Client: My target is a bacterial DUF2488 domain-containing protein, and the site is a mostly helical surface with adjoining loops.

The target sequence is: MTTYHYVLASQKFLLEEEPFQEVLEERYRYYKEHNQEIDFWLVKQPAFLEAPSLQSVKEKCPQPAVAVISTNVNFINWLKLRLEYVLTGSFDAPSEEISDPLASLESVNSDQ

My starting antibody Fv is: VH: QITLKESGPTLVKPTQTLTLTCTFSGFSLSKALVGVSWIRQPPGKALEWLASIDWKDRKDYNPSLKSRLTVTKDTSKNQVVLTMTNMDPVDTATYYCARVDRYTIDYWGQGTLVTVSS VL: DIQMTQSPSSLSTSVGDRVTITCRASQDIEFHLAWYQQKPGKAPKLLIYDADSLRSGVASRFSGSGSGTDFTFTISSLQPEDVATYFCQQNFSRPYTFGQGTKLEIK

Folding the sequences together gives this model.
Amino acid sequence: MTTYHYVLASQKFLLEEEPFQEVLEERYRYYKEHNQEIDFWLVKQPAFLEAPSLQSVKEKCPQPAVAVISTNVNFINWLKLRLEYVLTGSFDAPSEEISDPLASLESVNSDQ
Amino acid sequence: QITLKESGPTLVKPTQTLTLTCTFSGFSLSKALVGVSWIRQPPGKALEWLASIDWKDRKDYNPSLKSRLTVTKDTSKNQVVLTMTNMDPVDTATYYCARVDRYTIDYWGQGTLVTVSS
Amino acid sequence: DIQMTQSPSSLSTSVGDRVTITCRASQDIEFHLAWYQQKPGKAPKLLIYDADSLRSGVASRFSGSGSGTDFTFTISSLQPEDVATYFCQQNFSRPYTFGQGTKLEIK
Repeated sequence: MTTYHYVLASQKFLLEEEPFQEVLEERYRYYKEHNQEIDFWLVKQPAFLEAPSLQSVKEKCPQPAVAVISTNVNFINWLKLRLEYVLTGSFDAPSEEISDPLASLESVNSDQ
Repeated sequence: QITLKESGPTLVKPTQTLTLTCTFSGFSLSKALVGVSWIRQPPGKALEWLASIDWKDRKDYNPSLKSRLTVTKDTSKNQVVLTMTNMDPVDTATYYCARVDRYTIDYWGQGTLVTVSS
Repeated sequence: DIQMTQSPSSLSTSVGDRVTITCRASQDIEFHLAWYQQKPGKAPKLLIYDADSLRSGVASRFSGSGSGTDFTFTISSLQPEDVATYFCQQNFSRPYTFGQGTKLEIK
């Protein structure tokens, strides 16, 4: 069981209105150069929001949502200080409510 | 070439309001992740960050000075303005404006010495 | 507020010598640290960002290292033009704070 921290916002805000790609690419570059294991993830429509204990958080976030999830609380705090109008919090996983901390409700090809 | 230049009064009396203008060239405050910071350096002392303004017009202030500071921008004129109220002799310093790019200060103006005395 | 403590406060050494300056943060700032050079009567100049990334156009004798709370700035072989005050700055959290500086002189 591991504690995950998150920044949560609408996809419109985080992926369209903020230059967030550049922010993540710079941190990824640093990790690559220092051979650090990735400890942060961008997850569209994160499944952890479906946990009953997080329903009040889900209701505050305009949909469709996106989260940056990390085991590194300092990175999440750094983001919070630079991104207005985001939600932050934490959860433990795996748990009965949350089996996969990084699961997305968007994934998979669909035979429609 | 990126440049910034501070302009305004060099002598201010105690209690007066200081207004400084940063005029810059070679970059635009409409570009994402770009901002301007104001920093001061009292003679012989450490630099002190005062305020910043970014491309989204987000404003940040040093909490210890927040009640005295206002920062604004005019993107079309490539200018940023700092206003500091109730000046005191301890506010005597060289005042710099500087470009922030992706959260790092990378270019500084030459600075302007502001002396506060009777 | 995050305090940045720099040491030494001054240093006198010879051309060609290796110079080491340290900077300690009062809390974990990860890699969000920059090093500046300030010559007398001049504006500061950015040398190193993200703790150890050398800015384009800066001489390769300058380097930085460290993360978390302990950071080191190094001049591998001191040159006469390196006489200046050097200081660190954290850009992790507001207010952004600076070290008090290290005055570097030639013997």

Consultant: All structures and binding effects here come from a computer model, not from measurement. Numbering is sequential along each chain, with HC and LC marking the antibody's heavy and light chains.

Client: What does tyrosine in place of LC Phe92 do?

Consultant: The predicted effect is positive, so this candidate becomes the working design. Both rings at this CDR-L3 position lie against target Trp78, with a backbone hydrogen bond to target Arg82. Tyrosine also bonds to the backbone of target Asn74, so its hydroxyl probably supplies the gain.

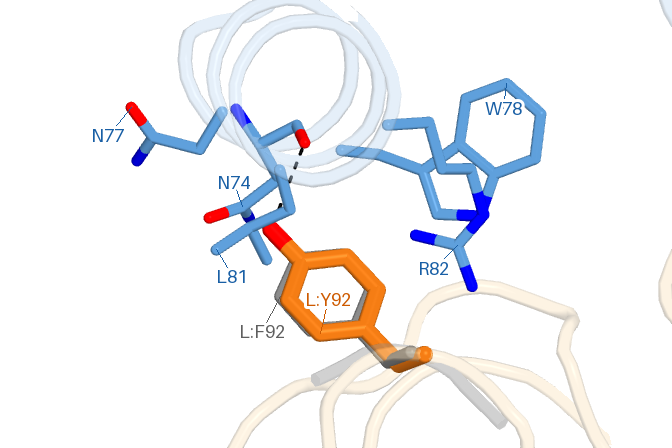
Tyrosine in place of LC Phe92 near target Asn74, Trp78 and Arg82, with the old side chain gray, the new orange and the target blue. Throughout, dashed lines are the polar contacts of just the one model drawn; the text follows the consensus of the predictions, so the two can differ.

Client: And threonine in place of LC Ser53, in CDR-L2?

Consultant: It ranks about level, and serine stays. Serine's hydrogen bond to target Arg29 disappears without replacement, which suggests it contributes little.

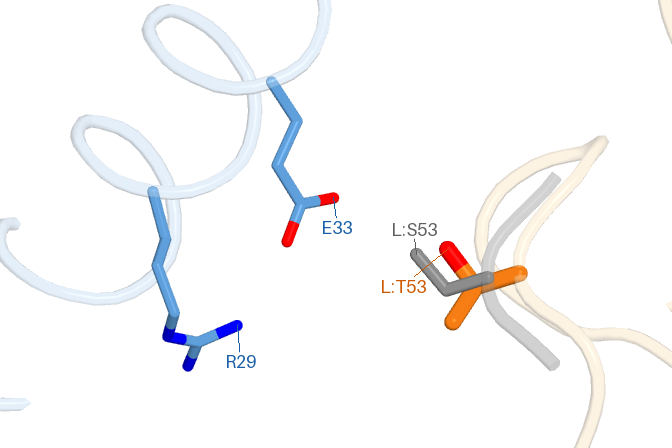
Threonine in place of LC Ser53, near target Arg29 and Glu33.

Client: What about histidine in place of HC Trp55, with tyrosine in place of LC Asn91?

Consultant: That candidate scores below the working design. In CDR-H2, histidine loses tryptophan's packing against target Pro19. In CDR-L3, tyrosine only grazes target Trp78, and the backbone hydrogen bond to target Arg82 goes. Either loss could be responsible.

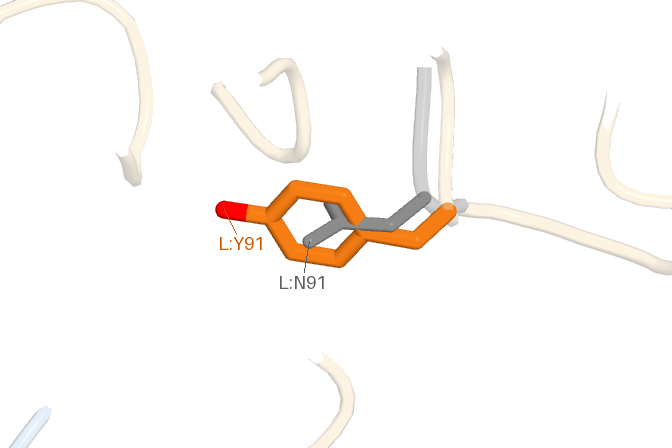
Tyrosine in place of LC Asn91, with no target residue close enough to draw.

Client: How does aspartate fare in place of LC Glu30?

Consultant: It is predicted to bind worse. This CDR-L1 residue keeps its salt bridge to target Arg27 but loses a hydrogen bond to target Asn72 and packing against Asn74. One carbon shorter, aspartate apparently cannot reach all three.

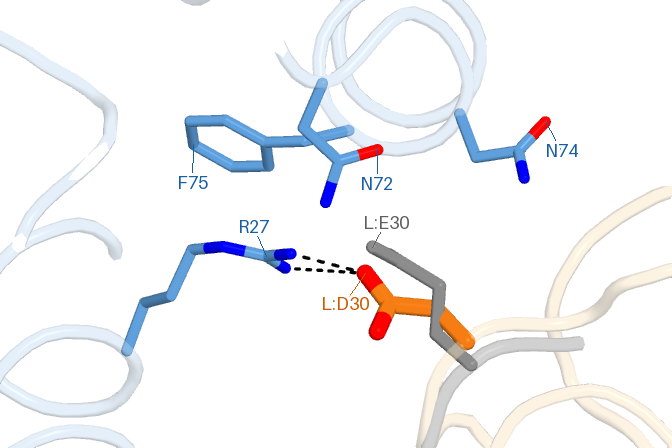
Aspartate in place of LC Glu30, near target Arg27, Asn72 and Asn74.

Client: Suppose we put lysine in place of HC Arg102 and arginine in place of LC Tyr92?

Consultant: The pair ranks far lower. In CDR-H3, Arg102 rests against target Glu22 and forms a salt bridge, whereas lysine hardly reaches it. Arginine at LC 92 keeps the contacts with target Trp78 and Arg82 but lacks the bond to Asn74. Their separate costs are unknown.

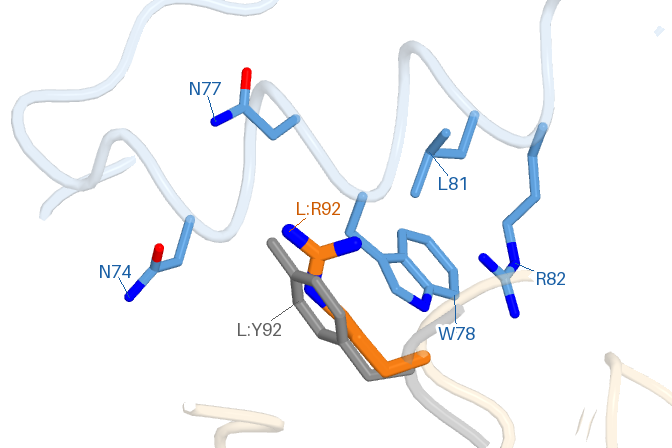
Arginine in place of LC Tyr92, near target Asn74, Trp78 and Arg82.

Client: And tryptophan in place of HC Leu33, plus methionine in place of LC Asp52?

Consultant: The predicted effect is strongly negative. In CDR-H1, leucine contacts target Pro19, Glu22 and Val23; tryptophan trades Glu22 for Glu18 and Phe20. In CDR-L2, methionine merely touches target His34, where aspartate makes a hydrogen bond. Elsewhere, HC Arg102 shifts from target Glu22 toward Glu26, and LC bonds to target Arg29 vanish.

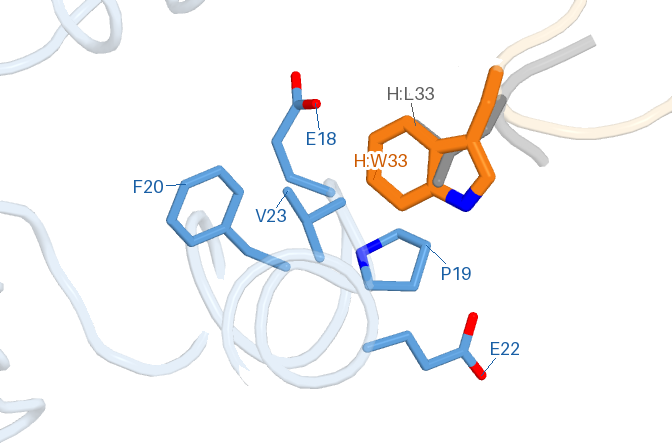
Tryptophan in place of HC Leu33, near target Pro19, Glu22 and Val23.

Client: What about tryptophan in place of HC Leu33 alone?

Consultant: It also scores below the working design, though less severely. Tryptophan makes the same trade, while HC Arg102 and Tyr103 lose their packing against target Glu22 and Val23, respectively. The bulky ring may crowd CDR-H3, and the milder drop suggests methionine adds a cost in the pair.

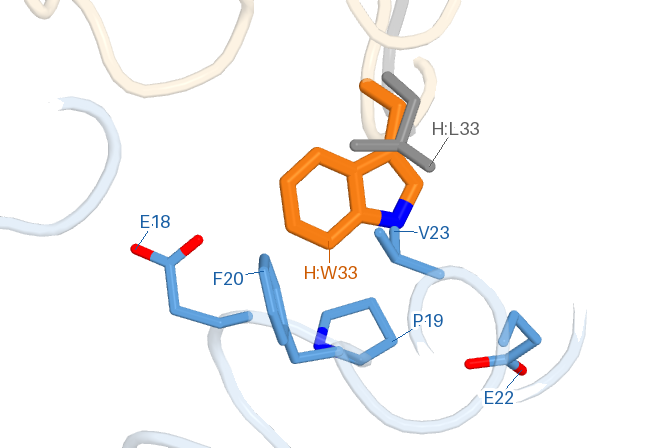
Tryptophan in place of HC Leu33, near target Glu18, Pro19, Phe20, Glu22 and Val23.

Client: What happens with tyrosine in place of LC Phe31, in CDR-L1?

Consultant: The predicted effect is neutral, so phenylalanine remains. Either ring sits against target Tyr30, and tyrosine turns packing against target Arg27 into a hydrogen bond. HC Arg102 gains a salt bridge to target Glu26 while LC bonds to target Arg29 go, with no evident net benefit.

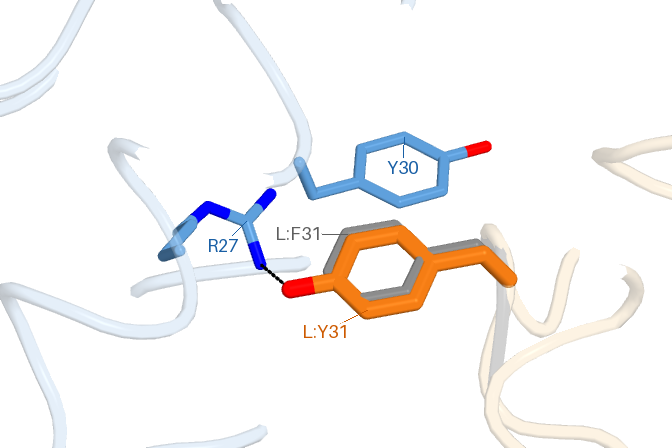
Tyrosine in place of LC Phe31, near target Arg27 and Tyr30.

Client: And phenylalanine in place of both LC His32 and LC Tyr92?

Consultant: This candidate is predicted to bind much worse. Both positions still meet target Trp78, but the hydrogen bond to target Asn74 is gone, as is HC Arg102's packing against target Glu22. Undoing the earlier tyrosine gain probably explains part of the drop.

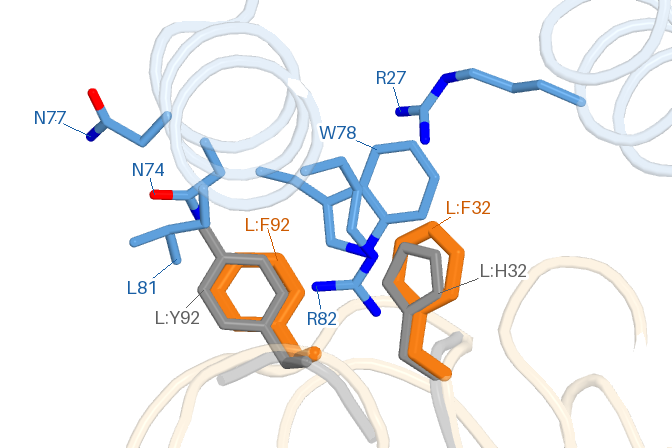
Phenylalanine in place of LC His32 and Tyr92, near target Arg27, Asn74 and Trp78.

Client: What if phenylalanine in place of LC His32 comes with lysine in place of HC Ala32?

Consultant: That scores far below the working design. Lysine, in CDR-H1, keeps alanine's contact with target Pro19, and phenylalanine, in CDR-L1, keeps histidine's with target Trp78. HC Arg102 again loses packing against target Glu22, but the contacts explain little. Losing histidine's polar ring is the shared suspect, though neither candidate isolates it.

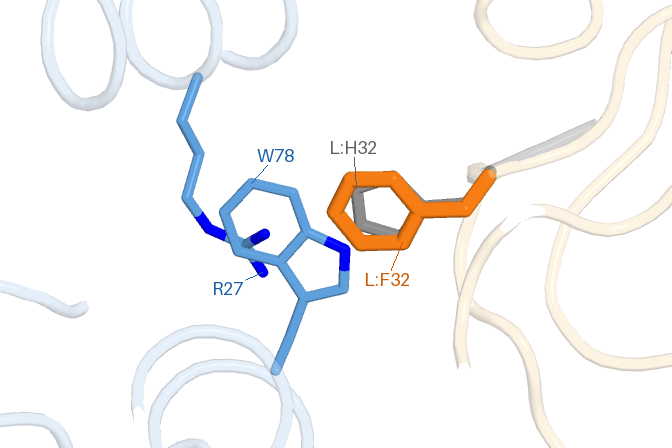
Phenylalanine in place of LC His32, near target Arg27 and Trp78.

Client: How about asparagine in place of HC Tyr103?

Consultant: It ranks lower. This CDR-H3 tyrosine spans target Val23, Trp78 and Arg82, whereas asparagine offers only a hydrogen bond to Arg82. HC Leu33, Trp55 and Arg102 also lose packing, so the ring may brace its neighbors.

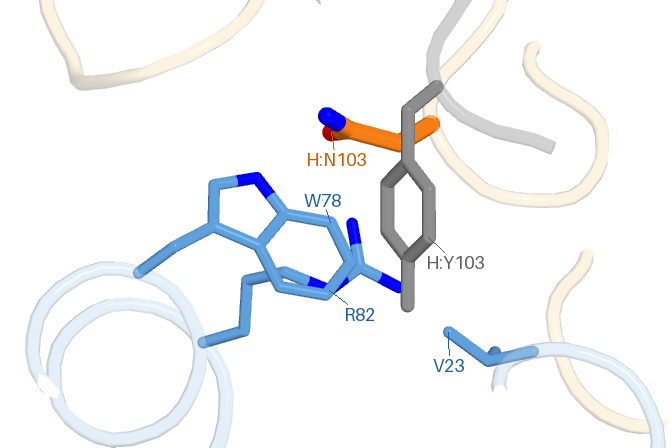
Asparagine in place of HC Tyr103, near target Val23, Trp78 and Arg82.

Client: And asparagine in place of HC Ala32, with arginine in place of HC Lys56?

Consultant: This candidate scores above the working design and replaces it. Asparagine maintains contact with target Pro19. In CDR-H2, arginine preserves the salt bridge to target Glu18 and adds a hydrogen bond to the backbone of Glu17, plausibly through its broader charged group. HC Arg102 also gains a salt bridge to target Glu25. Neither substitution can be credited alone.

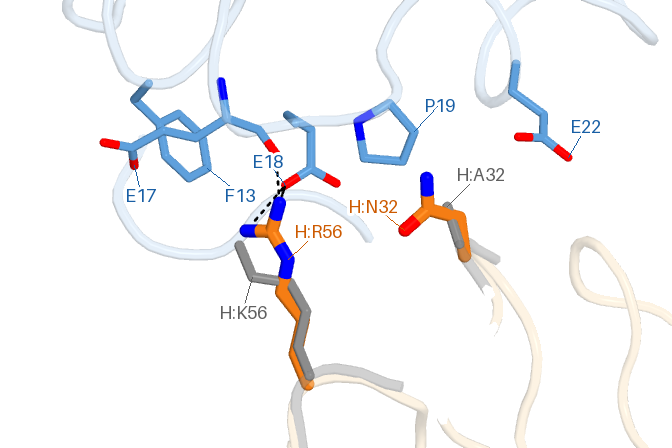
Asparagine in place of HC Ala32 and arginine in place of HC Lys56, near target Glu17, Glu18 and Pro19.

Client: What about glycine in place of LC Ser93 and histidine in place of LC Pro95?

Consultant: Together they rank higher, and both are carried forward. Glycine, like serine, only brushes the target, and neither residue at 95 makes lasting contact. LC Arg94, between them, now settles against target Leu81, perhaps because CDR-L3 bends more freely.

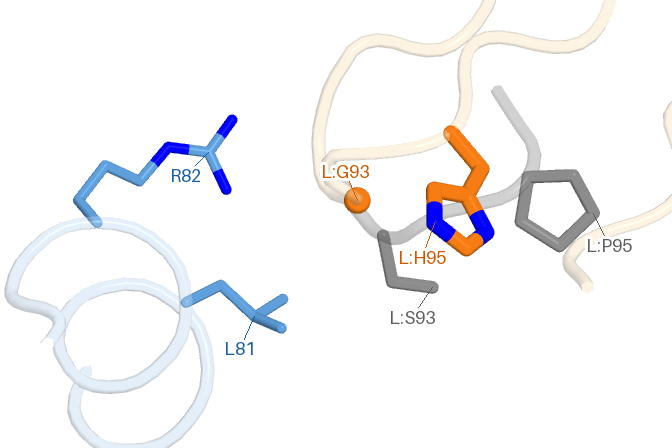
Glycine in place of LC Ser93 and histidine in place of LC Pro95, near target Leu81 and Arg82.

Client: How does glycine fare in place of HC Leu33?

Consultant: Predicted binding is much worse. Leucine's packing across target Pro19, Glu22 and Val23 shrinks to a faint touch on Pro19, probably leaving a gap. HC Arg102 also loses its salt bridge to target Glu25.

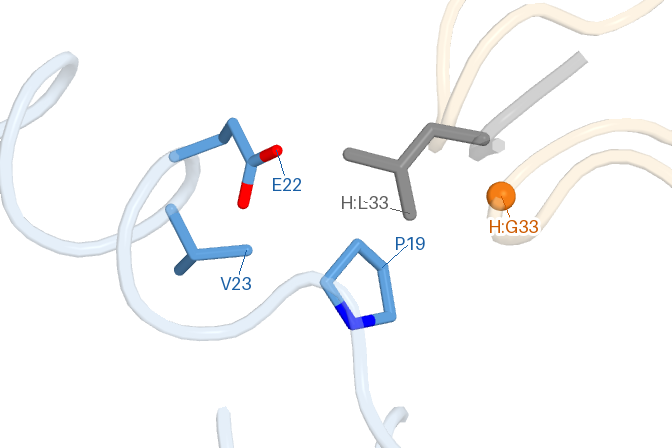
Glycine in place of HC Leu33, near target Pro19, Glu22 and Val23.

Client: And asparagine in place of HC Arg56, with leucine in place of LC Phe31?

Consultant: It ranks far lower. No reliable binding arrangement emerges, so its contacts are unknown. Removing the charge facing target Glu18 and the flat ring against target Arg27 and Tyr30 could each matter.

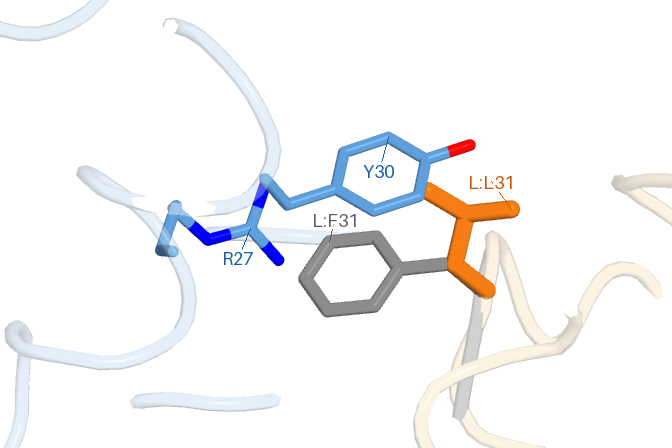
Leucine in place of LC Phe31, laid onto the working design's pose near target Arg27 and Tyr30.

Client: Which design is best overall?

Consultant: The one carrying HC Asn32 and Arg56 with LC Tyr92, Gly93 and His95. It ranks far above the start, and its interface is confidently predicted.

Its sequence is: VH: QITLKESGPTLVKPTQTLTLTCTFSGFSLSKNLVGVSWIRQPPGKALEWLASIDWRDRKDYNPSLKSRLTVTKDTSKNQVVLTMTNMDPVDTATYYCARVDRYTIDYWGQGTLVTVSS VL: DIQMTQSPSSLSTSVGDRVTITCRASQDIEFHLAWYQQKPGKAPKLLIYDADSLRSGVASRFSGSGSGTDFTFTISSLQPEDVATYFCQQNYGRHYTFGQGTKLEIK

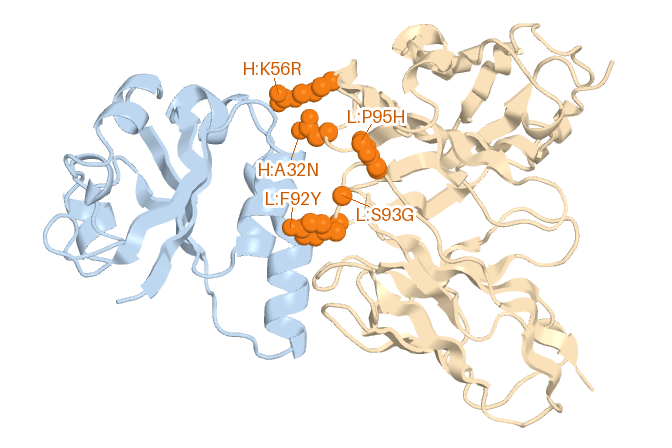
The final complex, with the target pale blue, the binder pale orange and side chains that differ from the start as orange spheres.

Client: So what does this target want from a binder?

Consultant: The predictions favor tyrosines at LC 92 and HC 103 against target Trp78, the former also bonding to the target backbone. Around target Pro19, they favor a medium hydrophobic side chain at HC 33, with leucine above both tryptophan and glycine. Facing target Arg27, LC 30 appears to need glutamate's reach, while LC 31 accepts phenylalanine or tyrosine.

Less certainly, paired substitutions support arginines at HC 56 and 102 facing the target's glutamates, along with HC Asn32 and Trp55, polar LC His32, Asp52 and Asn91, and LC Gly93 with His95. The changes to avoid are those that strip rings from the interface, shorten bridging side chains or overfill HC 33.